# Nanobody substitutions against E. coli YggU

Our target was the UPF0235 protein YggU from Escherichia coli O157:H7.

Target sequence: MSAVTVNDDGLVLRLYIQPKASRDSIVGLHGDEVKVAITAPPVDGQANSHLVKFLGKQFRVAKSQVVIEKGELGRHKQIKIINPQQIPPEVAALIN

Starting nanobody, numbered sequentially along the chain: EVQLVESGGGLVQAGGSLRLFCAASGFTSSALYEAWLRQAPGKRREWVATIDRGGIPYYADSVKDRFTISRDNAKNTVSLQMNSLKPEDTAIYFCARLGYRNRRSGRSLKEYWGQGTQVTVSS

Predicted structure:
């Protein structure tokens, strides 16, 4: 299963989340997922809220366009980015 | 109707240069990015370079400082200047584009590929 899938209205990302990092970043391929580091602690709602905000900025979309589809409570998440206006280079490199 | 067509491939000696071109036609909106990828015999397809919507280039480590991606919006082409070529650069090179087919809504996000152009670097 691909780490990044292009759908008609957006991208579907399979993410591995590393909380409590020194900075927010999209790291790159980690197994068959995209590793995303975030500074937020691994406290459920706070980590997800921070992740959604970070990804919204990276793809230049509103927070409501970043949808957690699976893995709400874990480090392995499936997230849809609806109508992205920008593609981070680490993600673009994985679309094939 | 939409099409990407690569050109400029060929045979070149190690240390030589080639310039690849990717001509886009039939697209009604700008791309989110254009990219070059390559596939050597028996290997998986490998990302080479991307140029984003803002014109910022990004490169794989294996080609950094030797390859340059650029875009000519007036001609609707993307090019890849390849210098200091090595036998390891031998591959079929593909251009790719991610963009919207229906610009009003952004609803039809699609990835498009050309048919590829062969680059062969002899030792």
């Amino acid at each position: 299963m691909s780490a990044v899938t292009v759908n008609d209205d957006g991208l579907v990302l399979r993410l591995y989340i590393q909380p409590k990092a020194s900075r927010d970043s999209i790291v790159g391929l980690h197994g068959d997922e995209v590793k995303v580091a975030i500074t937020a602690p691994p406290v459920d709602g706070q980590a997800n809220s921070h992740l959604v905000k970070f990804l919204g900025k990276q793809f230049r979309v509103a927070k409501s366009q970043v949808v957690i589809e699976k893995g709400e409570l874990g480090r392995h998440k499936q997230i849809k980015i609806i109508n992205p206006q920008q593609i981070p280079p680490e993600v673009a490199a994985l679309i094939n | 109707e939409v099409q990407l067509v690569e050109s400029g491939g060929g045979l070149v000696q190690a240390g030589g240069s080639l310039r690849l071109f990717c001509a886009a036609s039939g697209f009604t909106s700008s791309a989110l990015y254009e990219a070059w990828l390559r596939q050597a015999p028996g290997k998986r397809r490998e990302w080479v370079a991307t140029i984003d919507r803002g014109g910022i280039p990004y490169y794989a480590d294996s080609v950094k400082d030797r390859f340059t991606i650029s875009r000519d919006n007036a001609k609707n082409t993307v090019s890849l200047q390849m210098n200091s070529l090595k036998p390891e650069d031998t591959a079929i090179y593909f251009c790719a584009r991610l963009g919207y087919r229906n610009r009003r809504s952004g609803r039809s996000l699609k990835e498009y590929w050309g048919q590829g152009t062969q680059v062969t670097v002899s030792s």

Every structure and every gain or loss in binding was predicted by computation, and none was checked by experiment.

## Y58->T and E111->F

The first candidate combined Y58->T in the binder's CDR2 with E111->F in CDR3, and it was predicted to bind far worse than the starting design. Y58 had rested against target P89, a common pairing of an aromatic ring with a proline, while E111 had only grazed target V6, I95 and N96.

The new complex could not be modelled reliably. Threonine may have been too short to cover the proline, but with two changes at once, we could not assign the loss to either. Neither was kept.

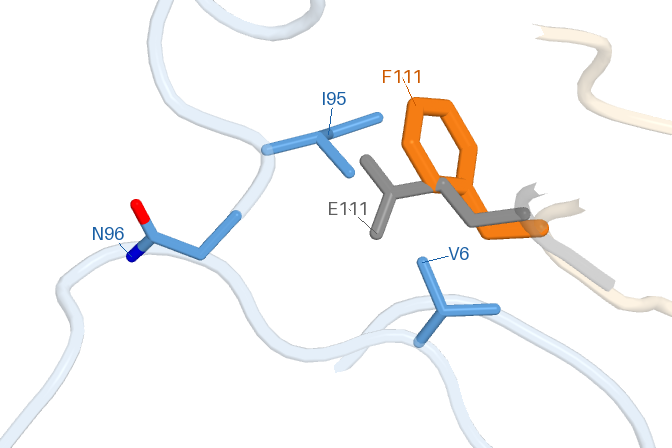
Binder E111->F near target V6, I95 and N96, with the old side chain in gray, the new one in orange and target residues in blue. Only one of the repeated predictions is pictured each time, with dashes for its possible hydrogen bonds; a bond that most other predictions lack is treated as absent in the text.

## L32->S and Y58->L

Next came L32->S in CDR1 together with Y58->L. This pair greatly underperformed the starting design in silico. Binder L32 had lain against target Q85 and I87, and Y58 against target P89.

Serine offered much less nonpolar surface than leucine, and leucine lacked the flat face of tyrosine, so two patches may have weakened together. That remained an inference, because the candidate had no dependable placement on the target. The starting design stayed in place.

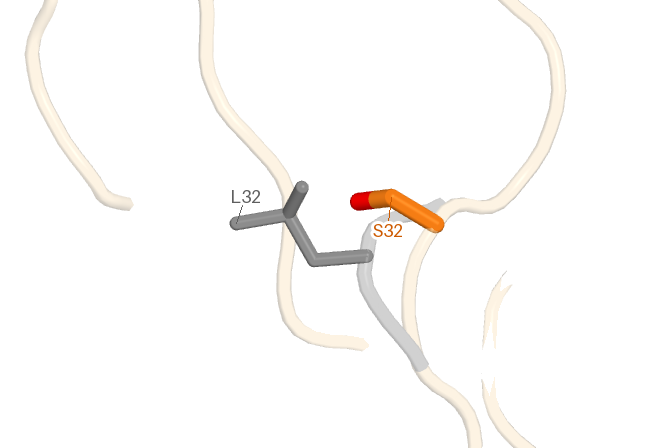
Binder L32->S, with the old binder laid onto the new pose and no target residue close enough to be drawn.

## Y33->F

With Y33->F alone, in CDR1, predicted affinity increased over the starting design. The tyrosine had sat against target I87 and the helical residues A92 and I95, and phenylalanine met the same partners.

So what had changed? The ring had lost its hydroxyl. The contacts themselves did not explain the gain, but these neighbours were all nonpolar, and removing a polar group plausibly made the ring easier to bury. This candidate became the best design so far.

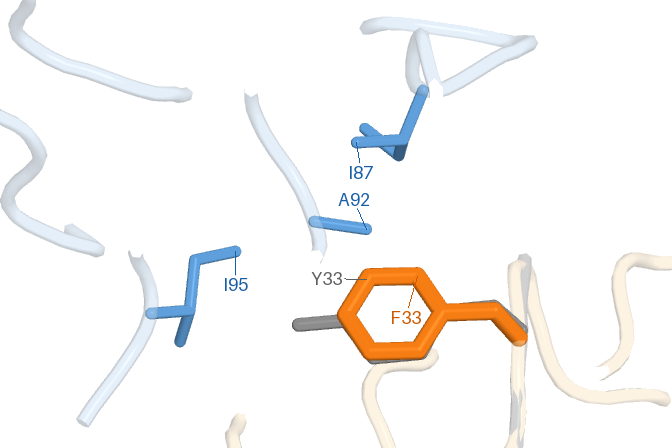
Binder Y33->F beside target I87, A92 and I95.

## L109->R

On that F33 background, L109->R in CDR3 was computed to be highly unfavorable. The leucine had nestled among target V6, G10, L11 and P84, and its backbone had formed a hydrogen bond with the backbone of target D8.

With arginine, no trustworthy bound arrangement emerged. Here a single substitution was responsible, and the likely reason was that a long, charged side chain did not suit a snug, largely hydrophobic site. Leucine was retained.

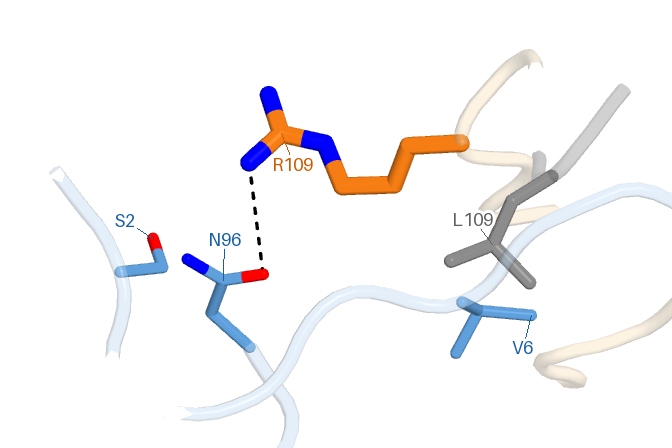
Binder L109->R, with the old binder laid onto the new pose and target S2, V6 and N96 drawn.

## L98->W and E111->M

Two CDR3 substitutions, L98->W and E111->M, sharply decreased predicted affinity relative to the best design so far. Binder L98 had fitted against target V6 and I87, whereas E111 had made only glancing contact nearby.

The much larger tryptophan may have crowded a space that suited leucine. However, the modelled complex was too uncertain to show this, and the effect of methionine could not be separated out. Both were dropped.

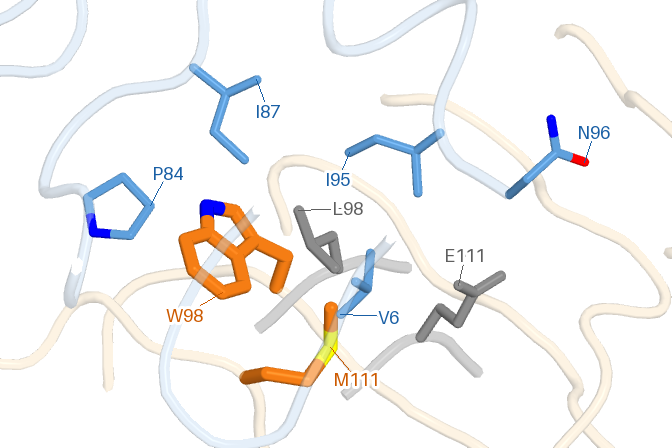
Binder L98->W and E111->M with target V6, P84, I87, I95 and N96.

## R53->Y and L109->I

The candidate carrying R53->Y in CDR2 and L109->I was predicted to bind much worse than the best design so far. In that design, binder R53 only brushed target Q85, while L109 held its hydrophobic site and its backbone bond to target D8.

Isoleucine looked like a mild change, but its branch next to the backbone could have disturbed both the fit and that bond. The tyrosine might also have contributed. No reliable structure was available to decide between them, and the pair was set aside.

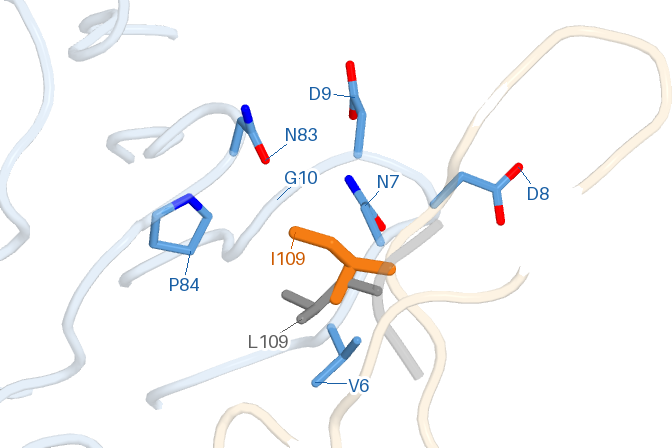
Binder L109->I among target V6, N7, D8, D9, G10, N83 and P84.

## L32->Q and E111->Y

Pairing L32->Q with E111->Y gave a candidate that underperformed the best design so far in silico by a wide margin. Binder Q32 traded the leucine's contacts with target Q85 and I87 for a hydrogen bond to the backbone of target P84. Y111 settled against target V6 and I95, which glutamate had hardly reached.

But the whole binder shifted. Its framework residues L37, R44 and R45 found contacts with target A93, L29 and the I95 backbone, respectively. Meanwhile binder F33 lost target I95, Y58 lost target P89, and Y100 lost its hydrogen bond to the target's P84 backbone. The new contacts apparently failed to make up for the displaced ones, and neither substitution went forward.

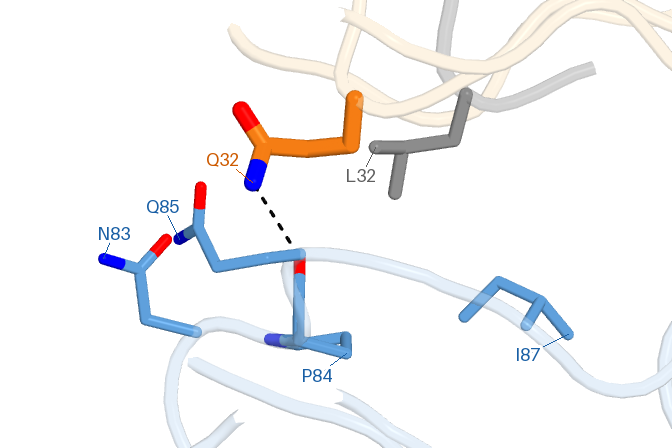
Binder L32->Q near target N83, P84, Q85 and I87.

## R107->K

The conservative CDR3 substitution R107->K was computed to be favorable against the best design so far. Arginine had made faint contact with target D8 and Q85, and lysine kept only a light touch on D8.

The positive charge was preserved on a smaller end group, and no new interaction appeared, so the contacts left this gain unexplained. K107 joined F33 in the best design so far.

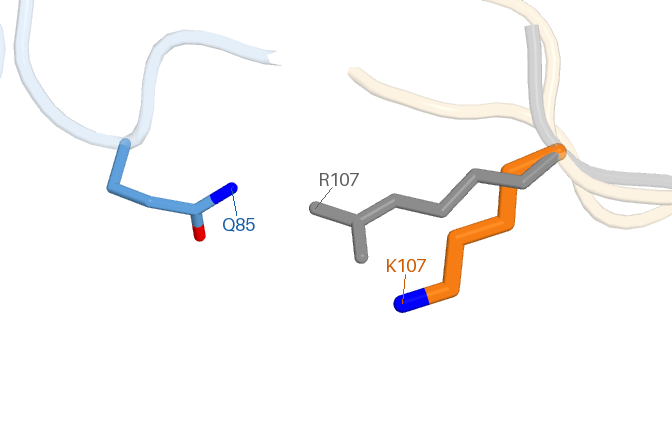
Binder R107->K with target Q85.

## G106->P and E111->L

Predicted affinity increased again when G106->P and E111->L were added together in CDR3. Glycine had made no lasting contact, and proline just reached target D8 and D9. At position 111, leucine leaned directly on target I95, replacing a loosely engaged charge with a nonpolar contact.

Elsewhere, binder S108 gained a backbone-to-backbone hydrogen bond with target D8, and R45 formed hydrogen bonds with target N96, although L109 lost contact with target L11. Proline may have steadied the loop while leucine extended the hydrophobic patch, but neither was tested alone. Both were carried into the best design so far.

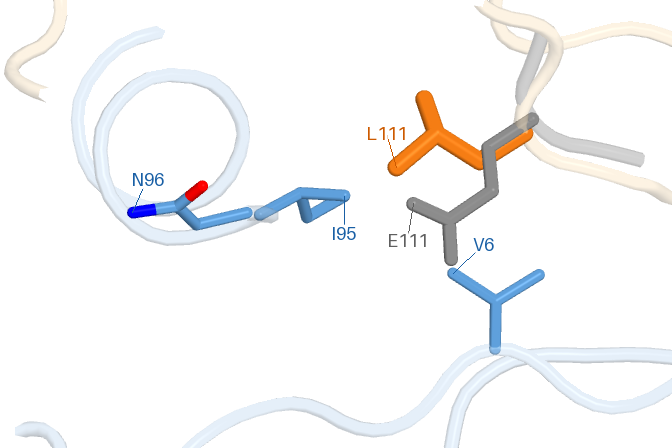
Binder E111->L beside target V6, I95 and N96.

## K107->R

K107->R then put arginine back, and predicted affinity was essentially unchanged. Lysine had only skimmed target D8 and D9, whereas arginine lay against both and formed salt bridges with them. Binder L37 also gained contact with target N96, while R45 lost its hydrogen bonds to that residue.

Those changes may have cancelled out, or the salt bridges may have added little in competition with water. The earlier preference for lysine evidently did not hold in every background. With no predicted gain from arginine, K107 stayed.

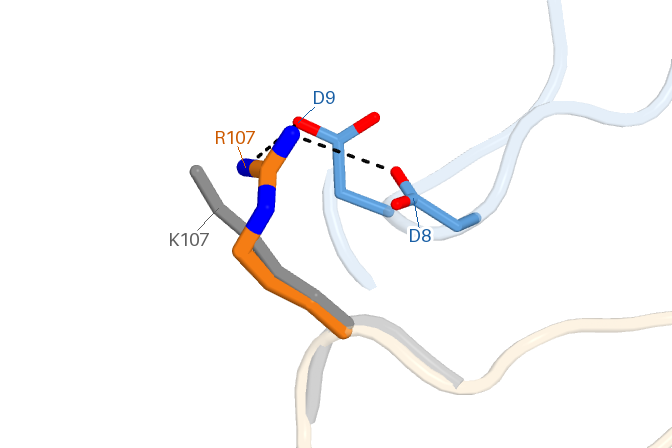
Binder K107->R next to target D8 and D9.

## A31->P

In CDR1, A31->P was computed to be about neutral relative to the best design so far. Neither alanine nor proline engaged the target in any consistent way. The loop seemed to tolerate the more rigid residue without benefiting from it, and alanine was kept.

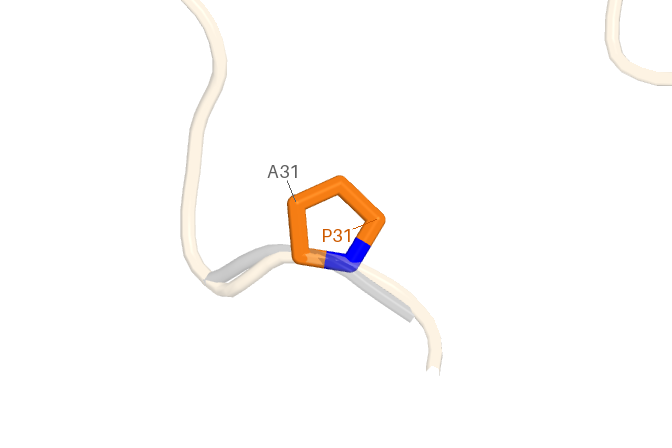
Binder A31->P, with no target residue near enough to be drawn.

## L32->M and R53->S

Together, L32->M and R53->S caused a large decrease in predicted affinity. In the best design so far, binder L32 touched target P84, Q85 and I87, and methionine kept those partners while adding target Q86. Serine lost the hydrogen bond that R53 had made to the target's Q85 backbone. Binder P106 gained contact with target N83, and R45 lost its bonds to target N96.

Methionine's wider reach therefore did not deliver a better candidate. Its flexibility, combined with the missing bond to Q85, may have loosened the hold on this target loop, though the two effects could not be separated. Neither substitution was kept.

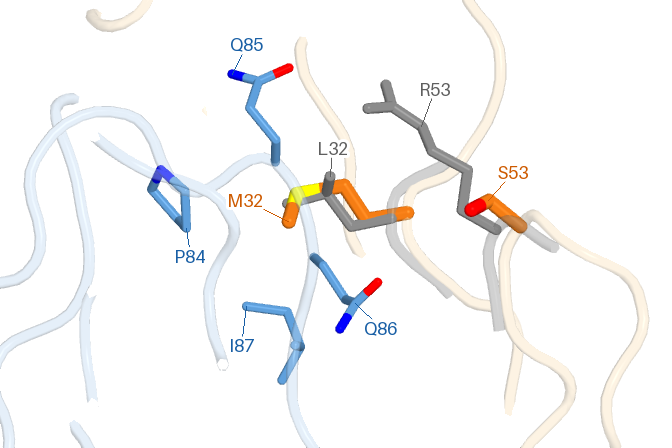
Binder L32->M and R53->S along target P84, Q85, Q86 and I87.

## Y58->M

On its own, Y58->M was computed to be strongly unfavorable compared with the best design so far. Methionine still touched target P89. Farther away, binder R45 and W113 both lost their interactions with target N96, while L111 gained contact with it.

A flexible chain probably made a poorer partner for proline than a flat ring, and may have altered how the binder sat. The lost R45 bonds alone seemed an insufficient explanation, since K107->R had lost them with no net predicted cost. Tyrosine remained.

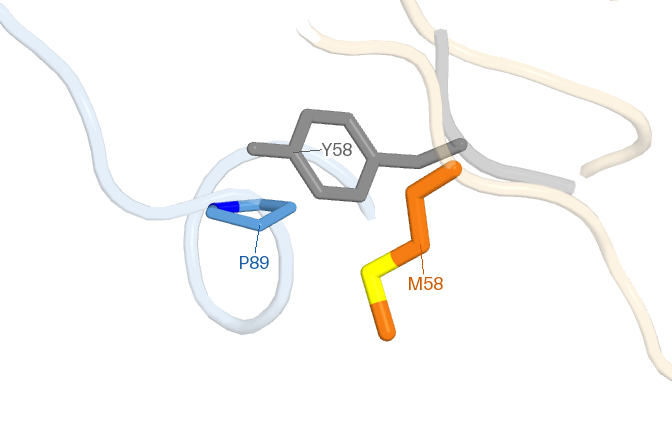
Binder Y58->M against target P89.

## R53->H

The R53->H candidate was predicted to bind about as well as the best design so far. Histidine gave up the hydrogen bond to the target's Q85 backbone and made no stable contact of its own, but binder R103 picked up a hydrogen bond to Q85.

That new bond may have compensated, or the original may have mattered little. Either way, arginine at position 53 was not indispensable in the model. Histidine offered no advantage and was not adopted.

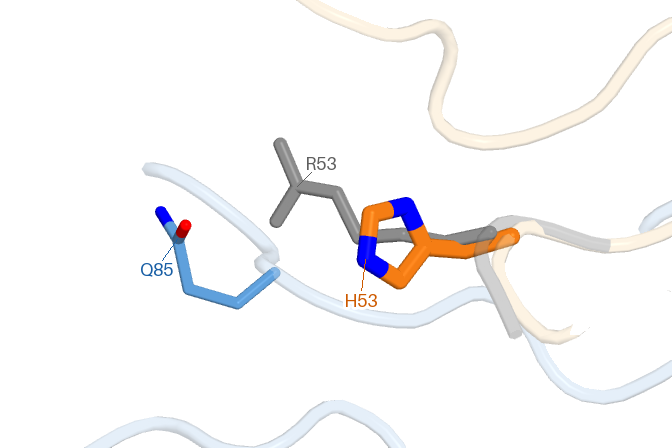
Binder R53->H near target Q85.

## Y33->F, G106->P, R107->K and E111->L together

The best design overall carried these four substitutions. It was predicted to bind far better than the starting design, and its interface was modelled with confidence.

Final sequence: EVQLVESGGGLVQAGGSLRLFCAASGFTSSALFEAWLRQAPGKRREWVATIDRGGIPYYADSVKDRFTISRDNAKNTVSLQMNSLKPEDTAIYFCARLGYRNRRSPKSLKLYWGQGTQVTVSS

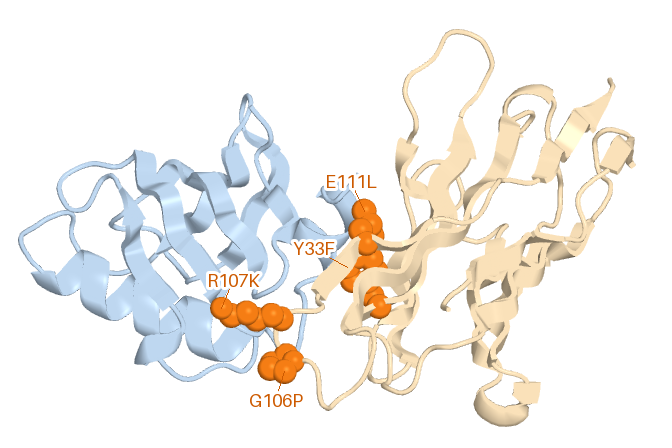
The whole final complex, with the target in pale blue, the binder in pale orange and the side chains that differ from the start as orange spheres.

So what did YggU want from a binder? The predictions favored closely fitting nonpolar side chains. Binder leucines supplied much of that surface: L32 against target P84, Q85 and I87, L98 against target V6 and I87, L109 among target V6, D8, G10 and P84, and L111 against target I95. The binder's aromatic rings completed it, with F33 on target I87, A92 and I95, Y58 on target P89, and the unvaried W47, Y100 and W113 on target A93, N83 and N96, respectively.

The favored hydrogen bonds went mostly to the target's backbone, from binder S108 and L109 to D8, from Y100 to P84, and from R53 to Q85. Binder R45 also bonded to target N96. There was some latitude at binder positions 31, 53 and 107, and extra salt bridges brought no net predicted benefit.

The predictions argued most directly against arginine at binder position 109 and against trading the ring at 58 for methionine. More tentatively, because the evidence came from paired substitutions, they disfavored polar or more flexible residues at 32, extra bulk at 98, isoleucine at 109 and aromatic rings at 111.